# Design review: a nanobody against a RelE family toxin

The target is a type II toxin-antitoxin system RelE family toxin from Gammaproteobacteria, and the binder is a nanobody. Residues are numbered sequentially along each chain as shown, not by an antibody scheme.

Target sequence: MYVKVSQRAMKAMESLPRDVQEKACRAVELLKTDNERSVKPQQLKGGRGLFYGRLNTRFRIVYSKKQDEITIVDFVDVENISKVMRFD

Starting binder sequence, the first baseline: QVQLQESGGGLVQPGGSLRLSCAASGLTGSFNLLSWYRQAPGKERELVATTLLGSGSTQYADSVKGRFTISRDNAKNTVSLQMNSLKPEDTAVYYCNLRSWGIGTFDSYWGQGTQVTVSS

Predicted structure:
């Protein structure tokens, strides 16, 4: 699985707590190696092909999928998950 | 090409100290997360300590807090793990991991590991 990283996700990564940054990197590795189930994926309502996976109780990884490619779109606090759809 | 080489492992008595080093070459990308992991026989690999290169911000596993210190030597492109008050439970192969994050790319690199044995 090829993984791309958006500029939005890069900025979000830099702002995450250190322990969450390590979990985010692990999540990307799982997506890259076809272990998507391990991030407990859910489809984002109204997200037009966006998915989110769990990093911990508070944070989520947001990504999209096309054929053999996953794009990491954002990392968000779960409280803000609905706002991702509103501003895209 | 990124290459990682661990060193500094060995045999030490309980209560002793060791300093592990991870030499990194070929670094690219704007975000580089360096982590120490360890794996004891029959156990899963576990996170020990992690740092963001550049900022120096750190995190430790609860089992090593207060005993281990991660640091960077900017002049030598090395990251070190100072391990104090070692216990038999710290016996493991220690691995250096680098996750390099650039615009459009993500890569993860592992060293070959260095053995740490804590025994009388």
């Amino acid at each position: 699985m090829y993984v791309k990283v958006s500029q939005r996700a890069m900025k979000a990564m830099e702002s995450l707590p250190r322990d969450v940054q390590e979990k985010a990197c692990r999540a990307v590795e799982l997506l890259k190696t076809d272990n998507e189930r391990s991030v407990k994926p859910q489809q984002l309502k109204g997200g037009r092909g966006l998915f989110y996976g769990r990093l911990n109780t508070r944070f989520r990884i947001v990504y999209s999928k096309k054929q053999d490619e996953i794009t990491i779109v954002d990392f968000v606090d779960v409280e803000n998950i609905s706002k991702v759809m509103r501003f895209d | 090409q990124v290459q990682l080489q661990e060193s500094g492992g060995g045999l030490v008595q309980p209560g002793g100290s060791l300093r592990l080093s991870c030499a990194a070459s070929g670094l690219t990308g704007s975000f580089n997360l360096l982590s120490w992991y360890r794996q004891a026989p029959g156990k899963e690999r576990e996170l020990v300590a992690t740092t963001l290169l550049g900022s120096g911000s750190t995190q430790y596993a609860d089992s090593v807090k207060g005993r281990f210190t991660i640091s960077r030597d900017n002049a030598k492109n090395t990251v070190s793990l100072q391990m104090n008050s070692l216990k038999p439970e710290d016996t493991a192969v220690y691995y250096c991991n680098l996750r390099s994050w650039g615009i459009g790319t993500f890569d993860s690199y592992w060293g070959q590991g260095t053995q740490v044995t804590v025994s009388s």

Everything below, structures and outcomes alike, was computed by a structure prediction model, and none of it has been tested by experiment.

## 1. Arg99 to Thr and Gly102 to Val

Relative to the baseline, Arg99 to Thr with Gly102 to Val left the predicted association with the target essentially unaltered, so the baseline stayed as it was. Both residues sit in CDR3. Arg99 had formed salt bridges with the target's Glu22 and Glu29 and lain against its Cys25, but it also sat near the like-charged Arg26. Thr99 kept only the Cys25 contact, while Val102 made slight contact with the target's Val5 and Met10. Repulsion from Arg26 may have offset much of what the salt bridges offered.

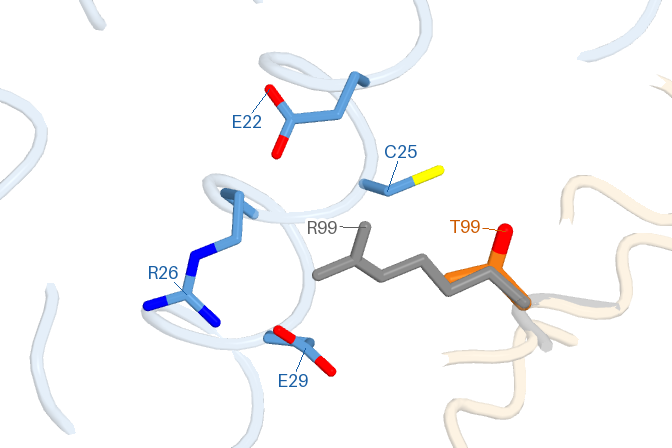
Arg99 to Thr, with the old side chain in gray, the new one in orange and the target's Glu22, Cys25, Arg26 and Glu29 in blue. Dashes in these pictures mark polar contacts in a single prediction; the description keeps to bonds found in a majority of the models.

## 2. Phe31 to Thr and Leu33 to Gln

Phe31 to Thr with Leu33 to Gln was predicted to weaken binding to the target greatly, and the baseline was kept. In CDR1, Phe31 had rested against the target's Met13, Glu14 and Gln21, and Leu33 against its Glu22. With both replaced, the model could not place the binder reliably, so there were no new contacts to read. Both changes swapped greasy side chains for polar ones, which probably cost hydrophobic contact, but the step cannot say which mattered more.

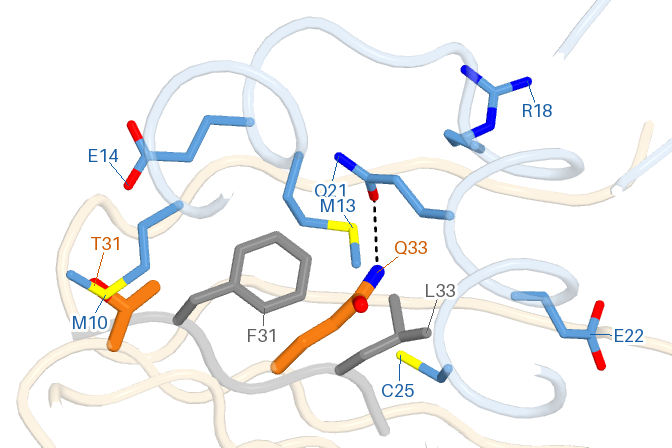
Phe31 to Thr and Leu33 to Gln, beside the target's Met10, Met13, Glu14, Arg18, Gln21, Glu22 and Cys25.

## 3. Leu33 to Val and Thr105 to Arg

Binding with Leu33 to Val and Thr105 to Arg was predicted to worsen greatly, and the baseline did not move. Leu33 had packed against the target's Glu22 from CDR1; Thr105, in CDR3, had made only slight contact with its Val5. Again the predicted placement was too uncertain to show what replaced them. Val is smaller than Leu, and Arg brings bulk and charge near a hydrophobic residue. Either could plausibly have hurt, and the step does not separate them.

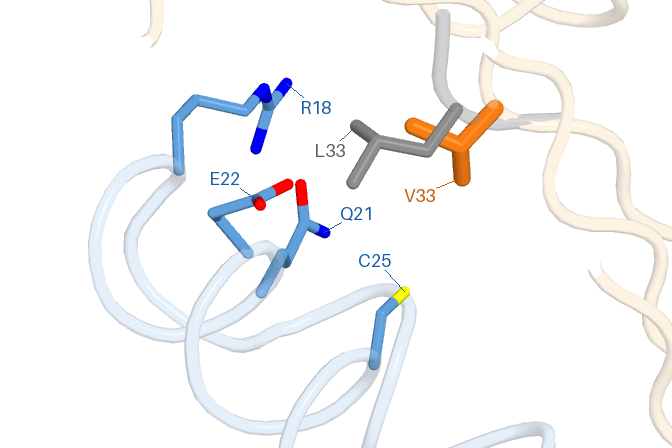
Leu33 to Val, with the target's Arg18, Gln21, Glu22 and Cys25.

## 4. Gly102 to Asn

After Gly102 to Asn, the predicted affinity for the target was higher, and the design with Asn102 became the new baseline. This CDR3 position had made slight contact with the target's Met10. Asn102 did the same and added an equally slight touch on Val5. That is too little to explain the gain, whose cause remains open. Because this was the only change, though, the predicted improvement belongs to it.

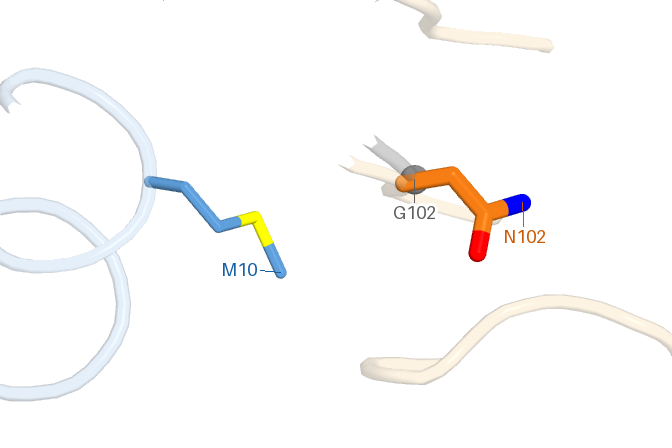
Gly102 to Asn, near the target's Met10.

## 5. Phe31 to Ala and Leu33 to Trp

Relative to the baseline, Phe31 to Ala with Leu33 to Trp greatly weakened the predicted association with the target, and the change was dropped. In this baseline, Phe31 packed against the target's Met10, Met13, Glu14 and Gln21, and Leu33 against its Glu22. The altered CDR1 gave no dependable placement. Ala removes most of the bulk at position 31, while Trp adds a good deal at 33; a poor fit at either place is a reasonable inference, but the two remain entangled.

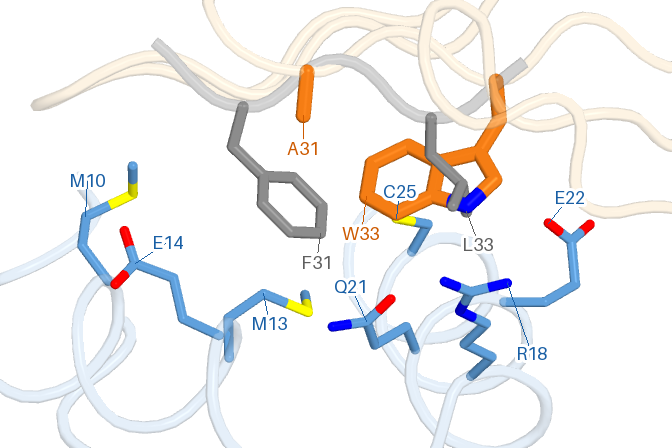
Leu33 to Trp and Phe31 to Ala, with the target's Met10, Met13, Glu14, Arg18, Gln21, Glu22 and Cys25.

## 6. Arg99 to Asn and Thr105 to Phe

Arg99 to Asn with Thr105 to Phe was predicted to strengthen binding to the target, and both changes were carried forward. Arg99 again gave up its salt bridges with the target's Glu22 and Glu29, and Asn99 kept only the Cys25 contact. Phe105 lightly touched the target's Val3 and Val5. Elsewhere in CDR3, the binder's Trp101 reached the target's Ala24 and its Ile103 reached Gln7. The added contacts may have helped, but they do not clearly explain the gain, and neither change can claim it alone.

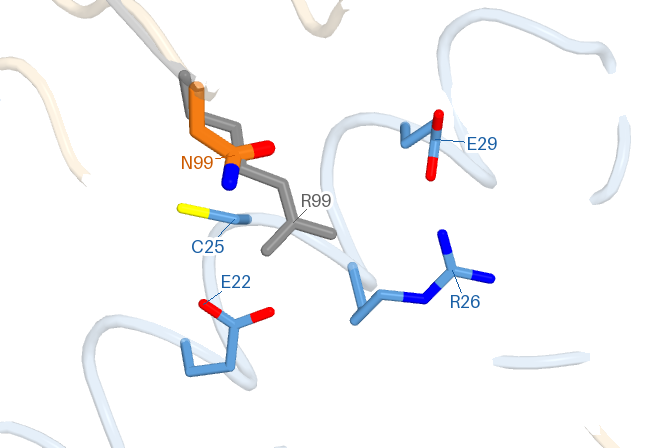
Arg99 to Asn, beside the target's Glu22, Cys25, Arg26 and Glu29.

## 7. Leu52 to Asp and Trp101 to Ser

Binding with Leu52 to Asp and Trp101 to Ser was predicted to worsen greatly, so the baseline stood. Leu52, in CDR2, had packed against the target's Arg18. Trp101, in CDR3, had covered a largely hydrophobic patch of the target: Val5, Met10, Met13, Ala24, Cys25, Val28 and Phe75. No reliable placement remained after the changes. Ser is too small and polar to replace Trp on such a surface, which probably contributed, although the share due to Asp52 is unknown.

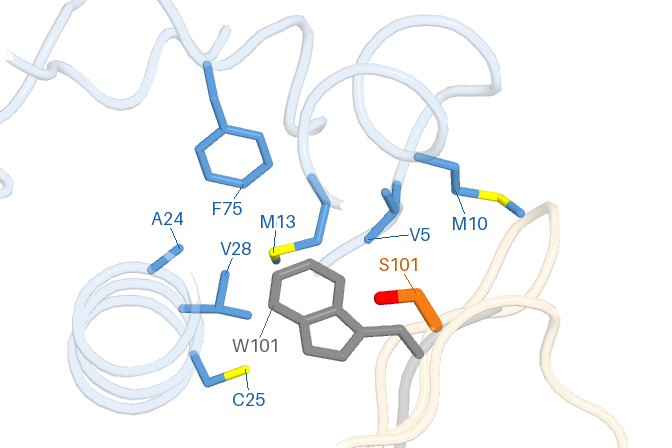
Trp101 to Ser, with the target's Val5, Met10, Met13, Ala24, Cys25, Val28 and Phe75.

## 8. Asn99 to Tyr and Phe105 to Asn

After Asn99 to Tyr and Phe105 to Asn, the predicted affinity for the target was higher, and the pair entered the baseline. Asn99 had touched only the target's Cys25; Tyr99 packed against both Cys25 and Glu29 and hydrogen-bonded to Glu29. Asn105 kept a slight contact with Val5 but lost the one with Val3. In CDR2, the binder's Thr50 gained hydrogen bonds to the target's Arg18 through both backbone and side chain, and packed against Glu22. Tyr's combination of aromatic surface and a polar hydroxyl probably suited this spot, though the step was a joint one.

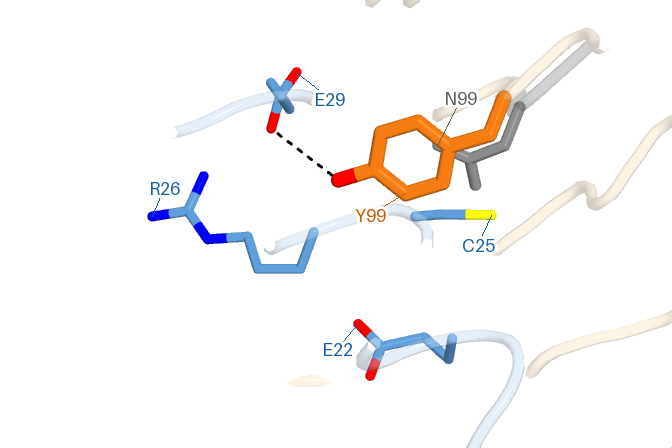
Asn99 to Tyr, with the target's Glu22, Cys25, Arg26 and Glu29.

## 9. Tyr99 to Phe

Relative to the baseline, Tyr99 to Phe weakened the predicted association with the target, and Tyr99 was retained. Phe99 still lay against the target's Cys25 and Glu29, and added Arg26, but the hydrogen bond to Glu29 was gone. The backbone hydrogen bond from the binder's Thr50 to the target's Arg18 also disappeared. Since the two side chains differ only by a hydroxyl, the lost polar link to Glu29 is the likeliest reason.

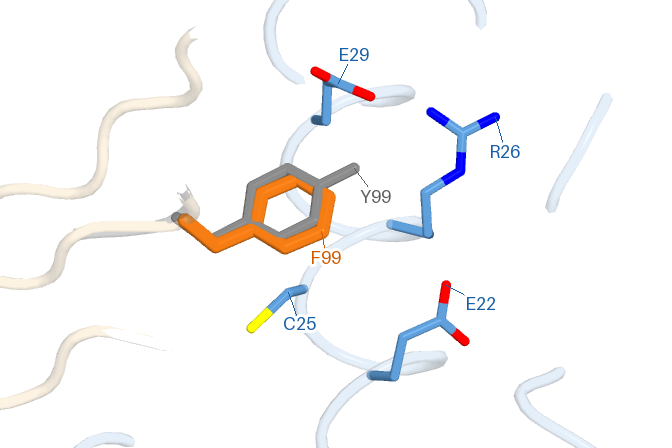
Tyr99 to Phe, beside the target's Glu22, Cys25, Arg26 and Glu29.

## 10. Phe31 to Gln and Leu52 to Ser

Phe31 to Gln with Leu52 to Ser was predicted to weaken binding to the target greatly, and neither change was kept. Phe31 had packed against the target's Met13 and Gln21; Gln31 made only a faint contact with Met10. Leu52 had covered Arg18, which Ser52 scarcely reached. The binder's Ser55 gained a hydrogen bond to Arg18, but Thr50 lost all its contacts with Arg18 and Glu22. Reduced hydrophobic surface at the two positions probably outweighed the new bond.

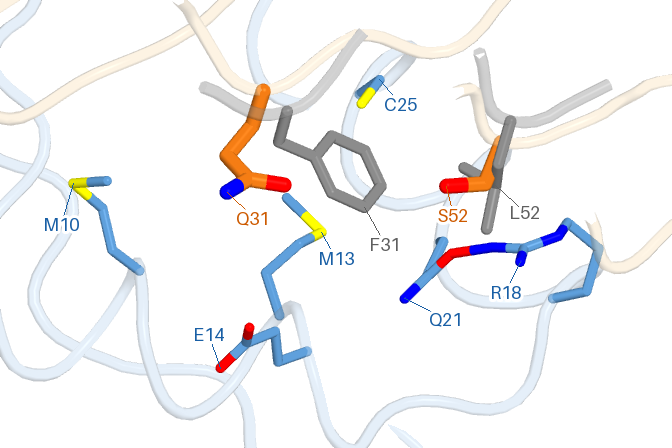
Phe31 to Gln and Leu52 to Ser, with the target's Met10, Met13, Glu14, Arg18, Gln21 and Cys25.

## 11. Thr51 to Pro and Tyr99 to Asn

Binding with Thr51 to Pro and Tyr99 to Asn was predicted to worsen, leaving the baseline in place. In CDR2, residue 51 made the same marginal contact with the target's Arg18 before and after. In CDR3, Tyr99 had packed against Cys25 and Glu29 and hydrogen-bonded to Glu29; Asn99 kept Cys25 and bonded to Arg26 instead. The binder's Thr50 also lost its hydrogen bonds to Arg18, and its Leu33 lost Glu22. The smaller Asn probably could not replace Tyr's contacts, but Pro51 may have contributed.

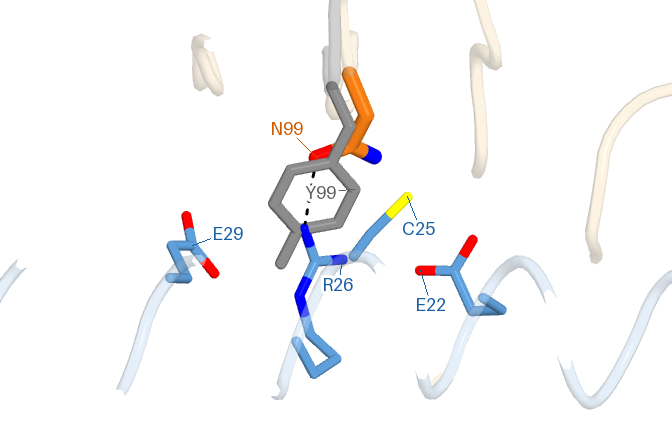
Tyr99 to Asn, with the target's Glu22, Cys25, Arg26 and Glu29.

## 12. Asp107 to Gly and Ser108 to Gly

After Asp107 to Gly and Ser108 to Gly, the predicted affinity for the target was far lower, and the baseline was unchanged. Near the end of CDR3, Asp107 had formed a salt bridge with the target's Lys32, while Ser108 had hydrogen-bonded to and packed against Glu29. The two glycines made only marginal contact with those residues, and the binder's Thr50 lost its contacts with Arg18 and Glu22. Losing the charge pair with Lys32 probably mattered, but the step does not isolate it from the change at 108.

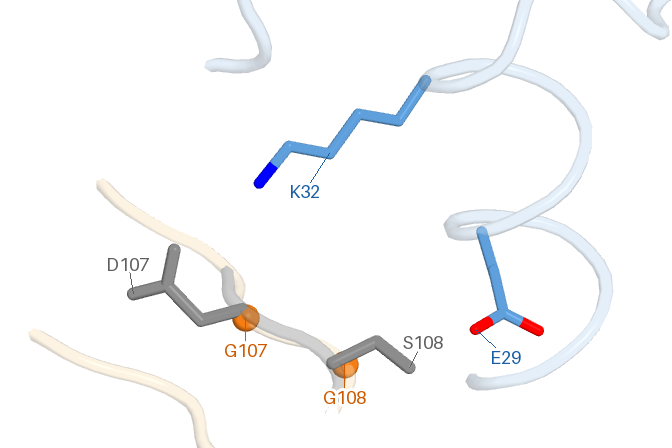
Ser108 to Gly and Asp107 to Gly, beside the target's Glu29 and Lys32.

## 13. Asn102 to Gly and Ser108 to Gly

Relative to the baseline, Asn102 to Gly with Ser108 to Gly greatly weakened the predicted association with the target, so both residues were left alone. The first change undid the one adopted in step 4, and its contact shifted from a light touch on the target's Val5 to one on Met10. Gly108 had no lasting contact in place of Ser108's hydrogen bond and packing at Glu29. Glycine has no side chain with which to replace them, a likely part of the loss, though the two changes came together.

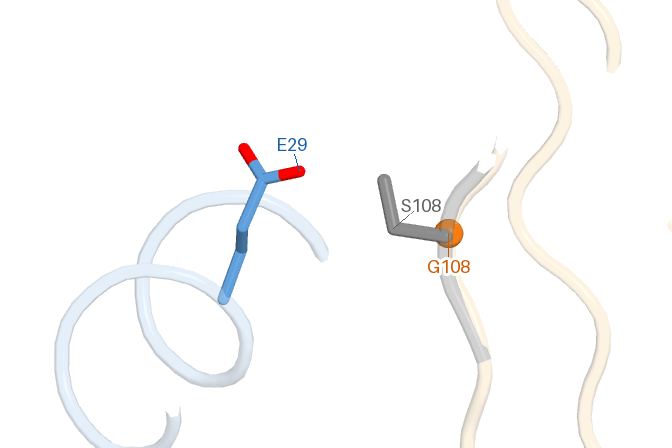
Ser108 to Gly, near the target's Glu29.

## 14. Phe31 to Leu and Ser108 to Gln

Phe31 to Leu with Ser108 to Gln was predicted to weaken binding to the target greatly, and the baseline held its place. Phe31 had packed against the target's Met13 and Gln21, whereas Leu31 lay against Glu14 alone. Gln108 still packed against Glu29 but lost Ser108's hydrogen bond. The binder's Thr50 also let go of Arg18 and Glu22. Leu is hydrophobic but lacks an aromatic ring, so it may have covered the Met13 region poorly; the effect of Gln108 cannot be separated.

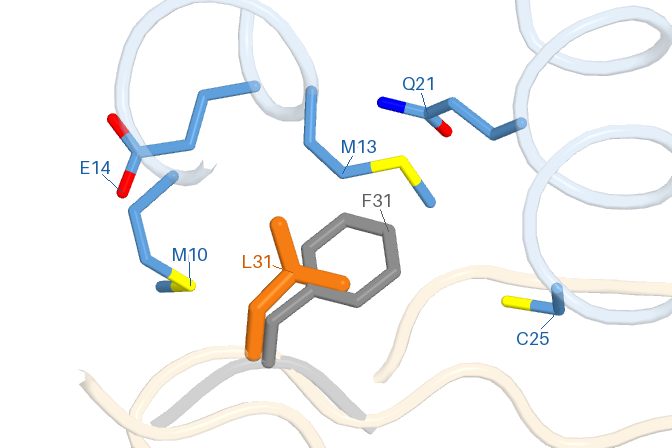
Phe31 to Leu, with the target's Met10, Met13, Glu14, Gln21 and Cys25.

## 15. Gly104 to Ala

Binding with Gly104 to Ala was predicted to worsen, and Gly104 stayed in the baseline. This CDR3 glycine had paired with the target's Val5 through a hydrogen bond between the two backbones. Ala104 lost that bond and made only light contact with Val3, Lys4 and Val5. Even a small added side chain may have disturbed the close backbone approach. As a single change, this one carries the predicted loss by itself.

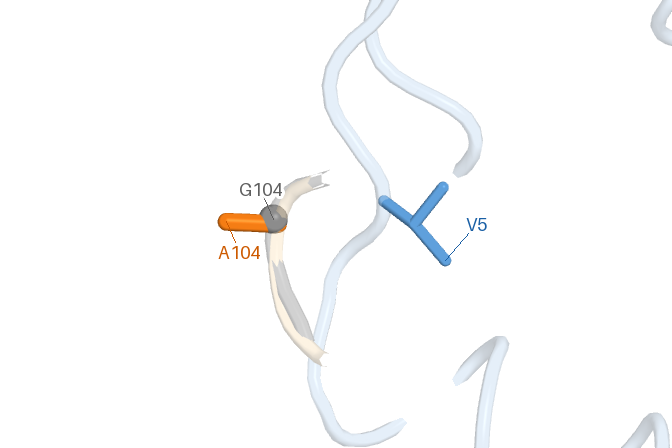
Gly104 to Ala, beside the target's Val5.

## 16. Phe31 to Tyr and Gly104 to Asp

After Phe31 to Tyr and Gly104 to Asp, the predicted affinity for the target was about the same, and the baseline was not replaced. Tyr31 kept the packing on the target's Met13, moved from Gln21 to Glu14 for the rest, and gained a hydrogen bond to Gln21. Asp104, like Ala104 before it, lost the backbone pairing with Val5. A gain at 31 may have balanced a loss at 104, but only the combined result is known.

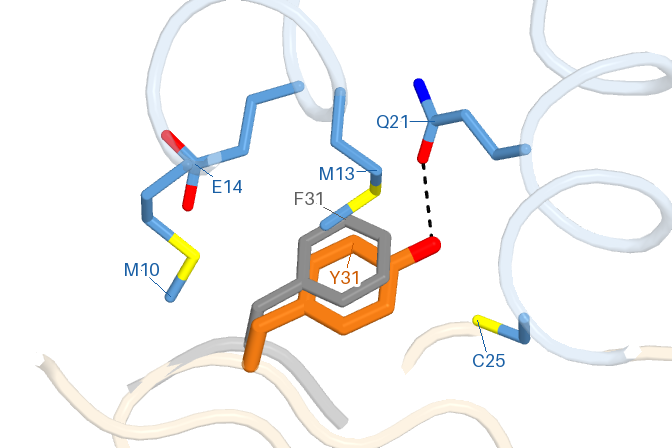
Phe31 to Tyr, with the target's Met10, Met13, Glu14, Gln21 and Cys25.

## 17. Ile103 to Leu and Phe106 to Thr

Relative to the baseline, Ile103 to Leu with Phe106 to Thr greatly weakened the predicted association with the target, and both were set aside. Leu103 packed against the target's Gln7, where Ile103 had made light contact with Val5, Gln7 and Met10. Phe106 had packed against Cys25, Val28 and Glu29. Thr106 touched Val5 and Val28, kept the backbone hydrogen bond to Lys32 and added one from its side chain. The smaller Thr probably gave up too much aromatic surface, though Leu103 may share the blame.

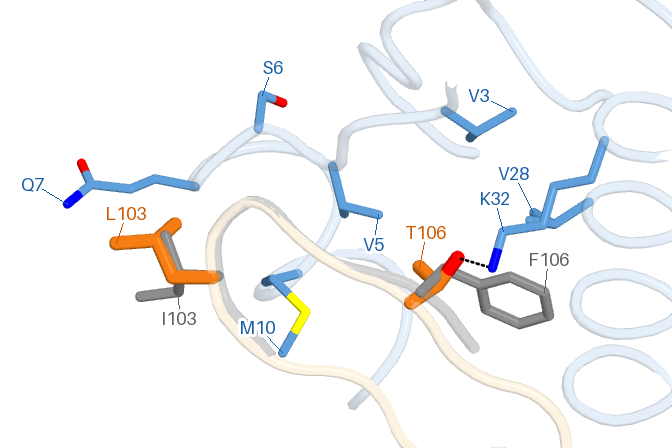
Phe106 to Thr and Ile103 to Leu, with the target's Val3, Val5, Ser6, Gln7, Met10, Val28 and Lys32.

## 18. Phe31 to Tyr and Ser108 to Phe

Phe31 to Tyr with Ser108 to Phe was predicted to strengthen binding to the target, and the pair became part of the baseline. Tyr31 packed against the target's Met13, Glu14 and Gln21 and hydrogen-bonded to Gln21. Phe108 gave up Ser108's hydrogen bond to Glu29 but spread across Glu29, Lys32 and Thr33. The binder's Thr50 lost some contact with Arg18 and Glu22. Wider aromatic coverage at both positions probably paid for those losses, with the credit shared.

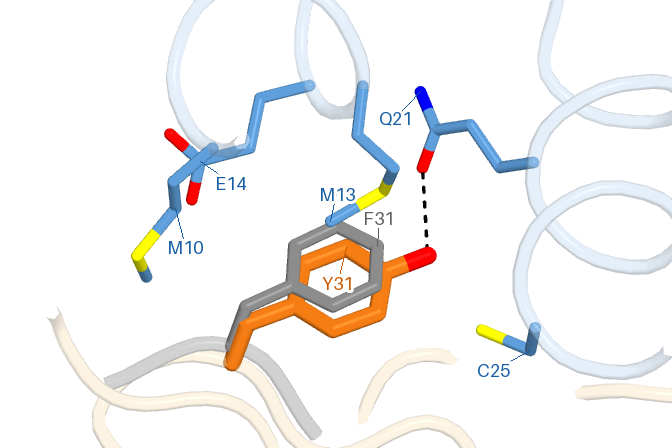
Phe31 to Tyr, beside the target's Met10, Met13, Glu14, Gln21 and Cys25.

## 19. Tyr31 to Leu and Phe108 to Glu

Binding with Tyr31 to Leu and Phe108 to Glu was predicted to worsen greatly, and the baseline was kept. Leu31 held on to the target's Glu14 but lost Met13 and Gln21, including the hydrogen bond. Glu108 still packed against Glu29, now with like charges close together, and no longer reached Lys32 or Thr33. The binder's Tyr99 also lost its contacts with Glu29. Charge repulsion at Glu29 is a plausible cause, alongside the loss of two aromatic side chains.

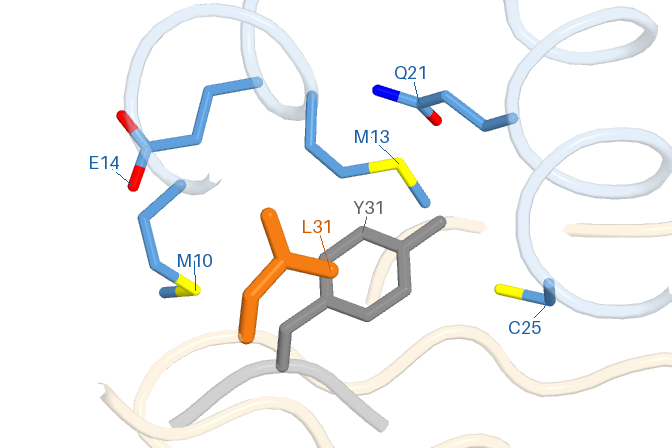
Tyr31 to Leu, with the target's Met10, Met13, Glu14, Gln21 and Cys25.

## The best design

The best design was the baseline set in step 18, which differs from the start by Tyr31, Tyr99, Asn102, Asn105 and Phe108. It was predicted to bind far more strongly than the starting design.

Final binder sequence: QVQLQESGGGLVQPGGSLRLSCAASGLTGSYNLLSWYRQAPGKERELVATTLLGSGSTQYADSVKGRFTISRDNAKNTVSLQMNSLKPEDTAVYYCNLYSWNIGNFDFYWGQGTQVTVSS

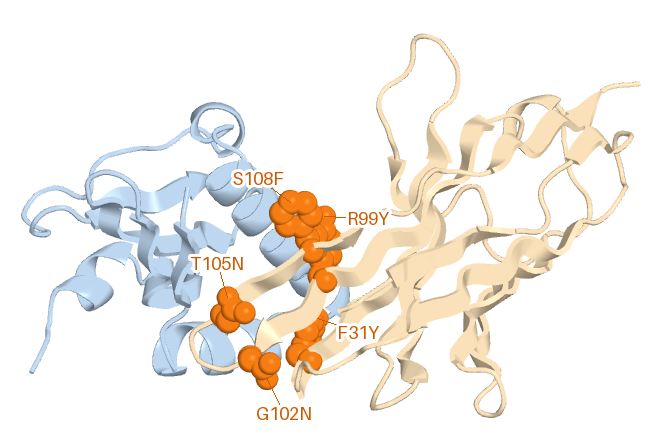
The whole final complex, with the target in pale blue, the binder in pale orange and the side chains that differ from the start as orange spheres.

## What this target wants from a binder

The predictions favor a broad, mostly aromatic CDR3 surface supported by a few well-placed polar links. Trp101 covers the target's hydrophobic patch around Val5, Met13, Cys25, Val28 and Phe75, and Phe106 extends that cover; small polar replacements at either position came with large predicted losses, always alongside another change.

At 99, Tyr is favored for packing on Cys25 and hydrogen bonding to Glu29, and the Phe variant alone supports keeping the hydroxyl. At 102, Asn is favored over Gly, for reasons the contacts do not reveal. At 104, Gly is favored over Ala, probably because it allows backbone pairing with Val5; Asp also lost that pairing.

Position 31 favors an aromatic side chain near Met13 and Gln21, with Tyr in the best design. Thr, Ala, Gln and Leu all appeared in much weaker predictions, though never alone. Leu33, against Glu22, is best left in place: every combination that altered it was predicted to do far worse. Leu52 on Arg18 also looks worth keeping, on less certain evidence.

Near the end of CDR3, the predictions favor an acidic residue at 107 to pair with Lys32 and a broad aromatic one at 108. An acidic side chain at 108 is best avoided because Glu29 lies close by, and glycine at 107 or 108 looks risky. Many of these lessons come from paired changes, so testing them singly would be the most useful next check.